Side-chain swaps in a nanobody designed against a RloB family protein

The starting design is a 122-residue nanobody modelled against a RloB family protein from an unclassified Kitasatospora.

Target: MSDFRRRIPRSRKEVCRRVFRSRLLVFCASKKTEKQYLQELKSETKNMTVSIKVVAEPGDPLSVVRAARKYWKANVDDFDACWVVTDVDDFDLTAARQEARQAGIGLAVSDPCFEYWLLLHFRSHDSHLSSYKSVERLLAKHVPGYDKSDLDFSPFKGGVADAVERARKRWDECEGLADRNPSTRMHEIVSEMLA

Starting nanobody: EVQLQASGGGFVQPGGSLRLSCAASGATSSTYTAGWFRQAPGKEREFVSAIGSEGSDFHYYADSVKGRFTISRDNSKNTVYLQMNSLRAEDTATYYCAWTRRFLARGSYDYWGQGTQVTVSS

Residues are numbered sequentially along each chain, without an antibody numbering scheme. All structures and outcomes here are computed predictions, and none is measured.

The binder's CDR3 lies across the target: R102 forms a salt bridge with target E192, F103 rests against target W83, I105 and G106, and A105 and R106 make backbone hydrogen bonds with target D80. CDR2 meets target R101, G104 and R185, while the framework reaches target W72 and F4. Each step is compared with the current lead, initially this design.

Problem: In CDR2, F58 lies against target R101 and G104. With F58M, is the binder predicted to become less sticky?

Solution: Yes, much less, and no reliable pose emerges. A flexible methionine probably cannot replace a flat ring on this patch.

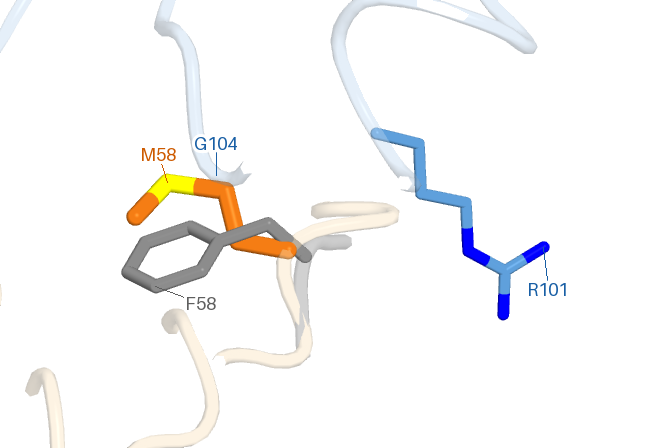
F58M laid onto the earlier design's pose near target R101 and G104, with the old side chain gray, the new one orange and target residues blue. In every panel, a dashed line is a polar contact in that particular model; the discussion ignores those that don't recur across predictions.

Problem: Binder S56 hydrogen-bonds to target R185, and binder F103 contacts target W83, I105 and G106. What happens to predicted binding with S56Q and F103Y?

Solution: It gets far weaker, leaving the pose uncertain. Tyrosine's hydroxyl may suit that largely nonpolar site poorly, but either swap could be responsible.

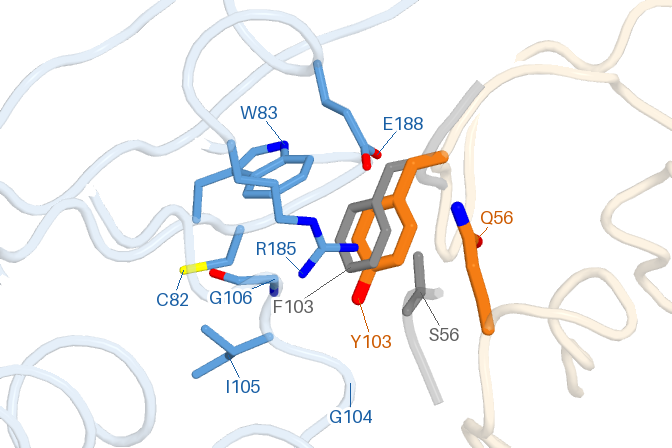
S56Q and F103Y with target W83, I105, G106 and R185.

Problem: F58N changes the binder ring beside target R101 and G104. Keep or toss?

Solution: Toss; predicted binding worsens sharply, with no dependable pose. Asparagine is small and polar, so, as with methionine, the missing aromatic face is the likely cause.

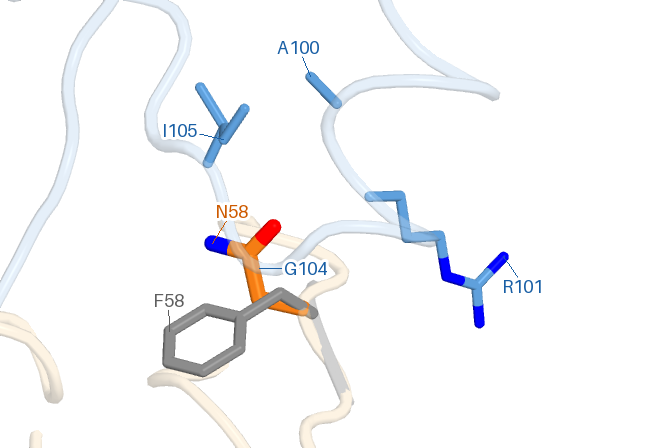
F58N laid onto the earlier design's pose near target R101 and G104.

Problem: In CDR3, G107 only grazes target D80. Is the interaction likely to be reinforced by G107N?

Solution: No, it is predicted to be badly undermined, and the model finds no convincing placement. Glycine allows backbone angles and close approaches that other residues resist, which this loop may need.

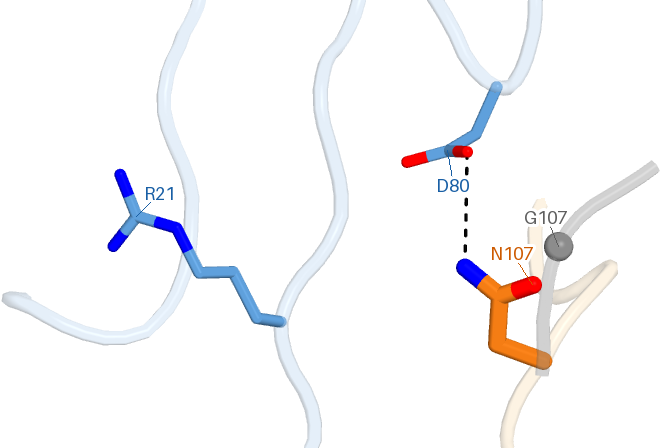
G107N with target R21 and D80.

Problem: S56L replaces the binder serine that hydrogen-bonds to target R185. Any predicted binding penalty?

Solution: Yes, a large one, and the pose becomes unreliable. Leucine's side chain cannot hydrogen-bond and is probably a poor neighbor for the charged arginine.

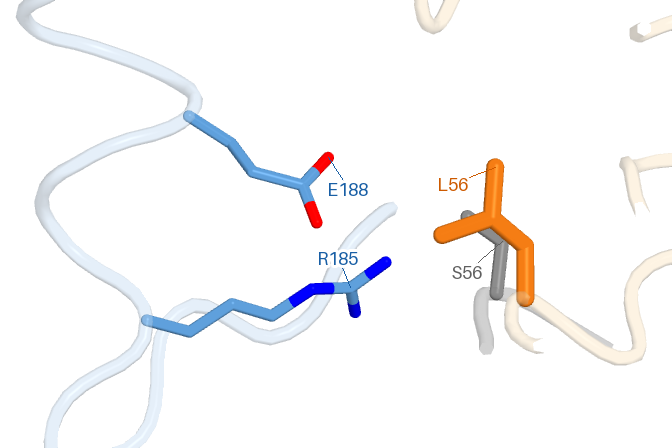
S56L with target R185 and E188.

Problem: Binder F58 rests on target R101 and G104, and binder G107 brushes target D80. Do F58L and G107M together make the modelled binder less sticky?

Solution: Yes, far less, with no trustworthy pose. Both positions have already proved sensitive, so the loss cannot be assigned to one.

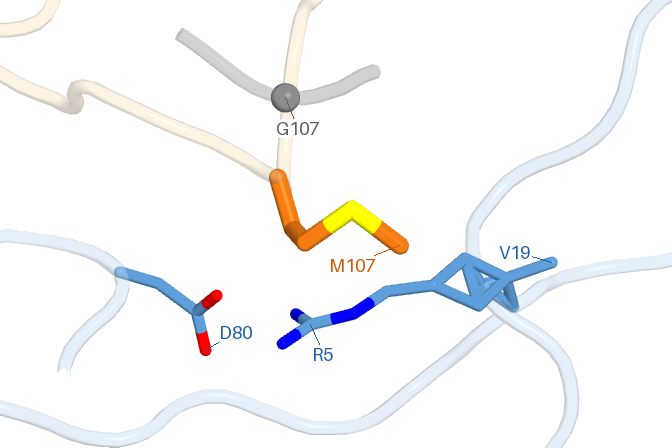
G107M with target R5, V19 and D80.

Problem: In CDR1, T31 has no steady target contact. In CDR3, A105 touches target W72 and shares a backbone hydrogen bond with target D80. What happens with T31R and A105I?

Solution: Predicted binding improves, and this becomes the current lead. Binder I105 keeps both contacts, and binder R31 just reaches target E175. The pose shifts, and binder R102 loses its hydrogen bond to target S22. A larger nonpolar group by the tryptophan or a positive charge near the glutamate could help, but this step does not separate them.

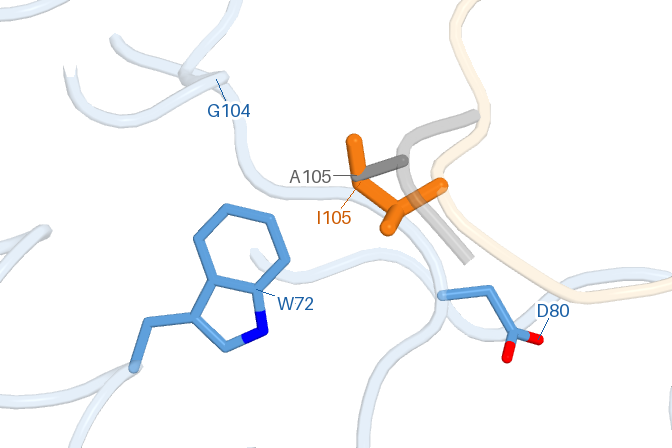
A105I with target W72, D80 and G104.

Problem: Binder F58 now rests on target G104, and binder G107 skims target R21 and D80. F58L with G107N: keep or toss?

Solution: Toss; predicted binding falls steeply and no clear pose remains. G107N alone was damaging earlier, so leucine's share is unknown.

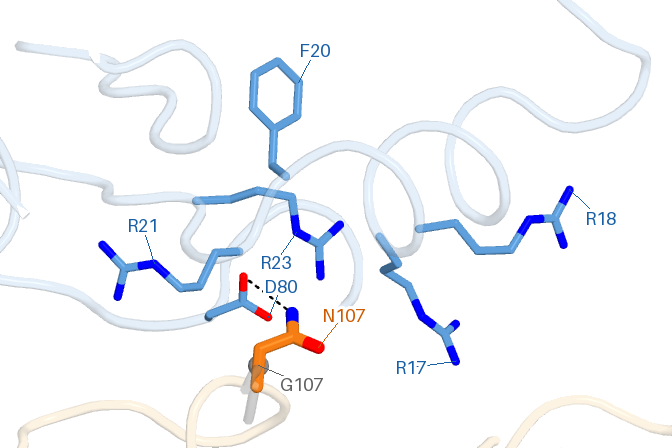
G107N with target R21, R23 and D80.

Problem: In CDR3, G107 lightly touches target R21 and D80, while Y109 has no lasting contact. Are G107T and Y109N likely to reinforce the interaction?

Solution: No, they are predicted to undermine it severely, leaving the placement in doubt. This fits a need for glycine, although the tyrosine might also support the loop's shape.

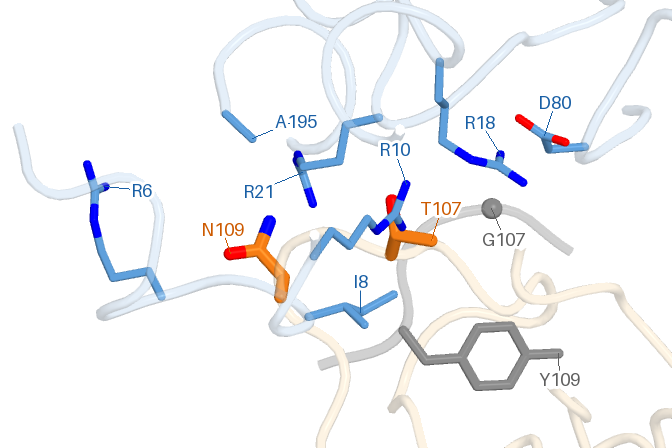
G107T and Y109N laid onto the earlier design's pose near target R18, R21 and D80.

Problem: Binder D57 forms a salt bridge with target R101. Binder R106 forms one with target D77 and also holds target D80 through contact and a backbone hydrogen bond. Any penalty from D57Q and R106I?

Solution: Yes, a heavy predicted penalty. The pose shifts: binder Q57 hardly reaches target R101, and binder I106 lies against target R6 instead. Binder S56 gains a hydrogen bond to target R185, but losing both salt bridges and the backbone link probably outweighs it.

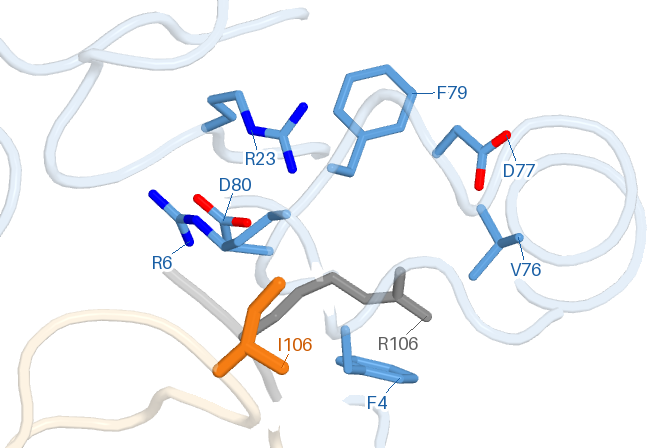
R106I with target R6, D77 and D80.

Problem: With binder F58 against target G104 and binder G107 grazing target R21 and D80, do F58M and G107N make the binder less sticky?

Solution: Yes, predicted binding drops greatly, without a credible pose. Each swap was harmful alone in the starting design, and the pair appears no more tolerable here.

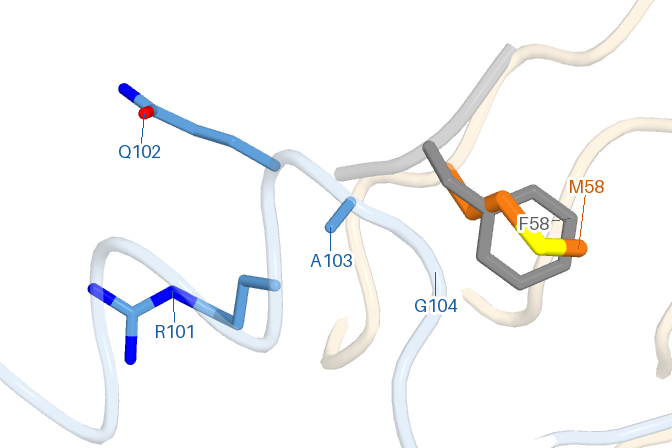
F58M laid onto the earlier design's pose near target R101 and G104.

Problem: In CDR2, G55 makes no consistent target contact. What happens if we go with G55E?

Solution: Predicted binding improves, and the swap joins the current lead. Binder E55 reaches target W171, adding contact where glycine had none. Its negative charge may also suit nearby target R180 and R185.

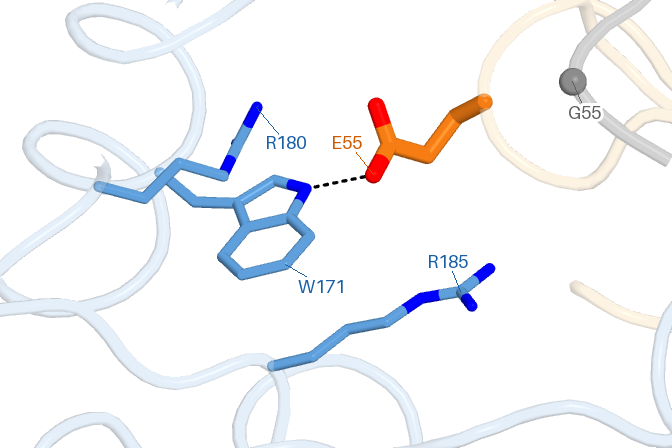
G55E with target W171, R180 and R185.

Problem: Binder I105 touches target W72 and G104 and bonds through its backbone to target D80. I105V: keep or toss?

Solution: Either; predicted binding is about the same, and the current lead retains isoleucine. Valine gives up target G104 but keeps W72 and the backbone bond, while binder E55 gains a salt bridge with target R185. The extra carbon appears dispensable.

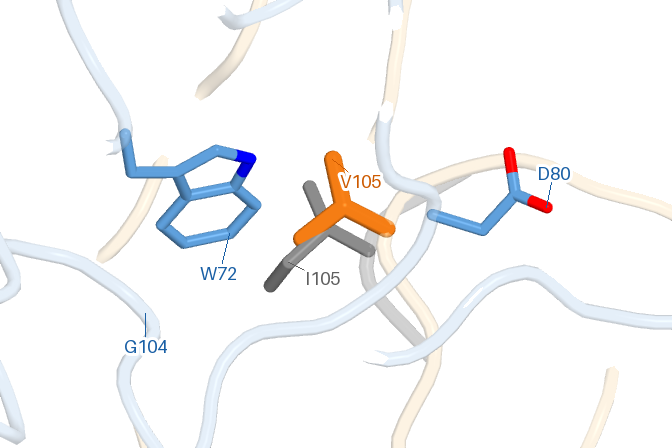
I105V with target W72, D80 and G104.

Problem: Binder S56 hydrogen-bonds to target R185. Is S56D likely to reinforce the interaction?

Solution: Yes, the prediction is stronger binding, and the swap is carried forward. Binder D56 forms a salt bridge with target R185, and binder E55 gains one with target R180. A short, negative side chain seems to suit this spot, consistent with leucine's poor showing and that of the glutamine-containing pair.

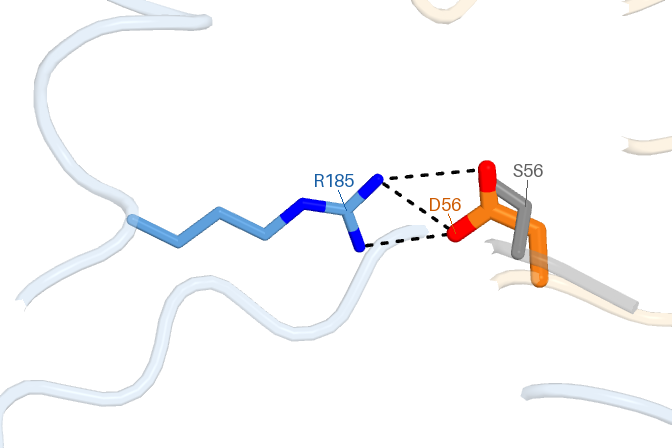
S56D with target R185.

Problem: In CDR3, L104 makes only glancing contact with target S22, D80, A81 and E192. Any penalty from L104H?

Solution: Yes, a large predicted one, so leucine stays. Binder H104 sits against target E192 and hydrogen-bonds to it and to target S22. Binder R102 no longer crowds the like-charged target R21, but binder R106 loses its hydrogen bond to the backbone of target V76. These contacts do not readily explain so large a drop.

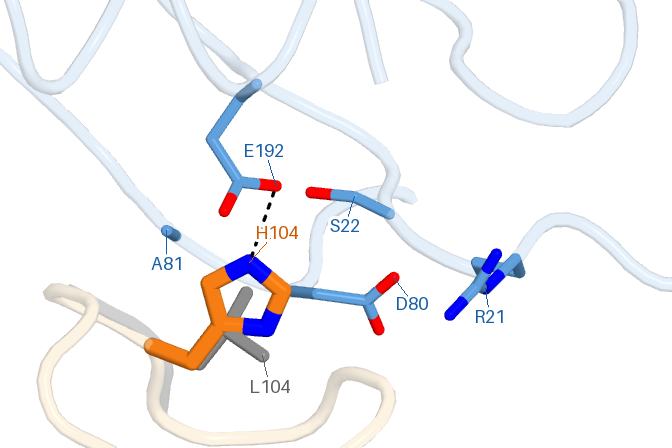
L104H with target S22, D80, A81 and E192.

The best design carries T31R, G55E, S56D and A105I. It has a confidently modelled interface and is predicted to bind far better than the start.

Final nanobody: EVQLQASGGGFVQPGGSLRLSCAASGATSSRYTAGWFRQAPGKEREFVSAIGSEEDDFHYYADSVKGRFTISRDNSKNTVYLQMNSLRAEDTATYYCAWTRRFLIRGSYDYWGQGTQVTVSS

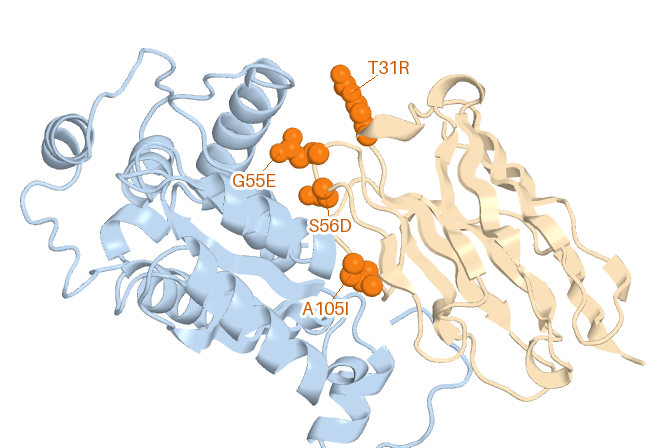
The final complex, with the target pale blue, the binder pale orange and side chains that differ from the start as orange spheres.

Against this target, the predictions favor acidic side chains at binder positions 55 and 56, facing target R180 and R185. They also favor keeping the ring of binder F58 against target G104, with binder D57 beside target R101. Binder R31 pairs with target E175 in the final model, although its own contribution is untested.

In CDR3, the favored arrangement keeps R102 paired with target E192 and F103 against target A81, W83, I105 and G106. Binder position 105 takes isoleucine or valine against target W72, which framework Y60 also touches. Backbone hydrogen bonds link binder I105 and R106 to target D80, and binder S108 to target R21.

The predictions argue against replacing binder F58 or G107, and against leucine at 56 or histidine at 104, even though that histidine adds hydrogen bonds. They also disfavor D57Q with R106I, S56Q with F103Y, and G107T with Y109N, each tested only as a pair.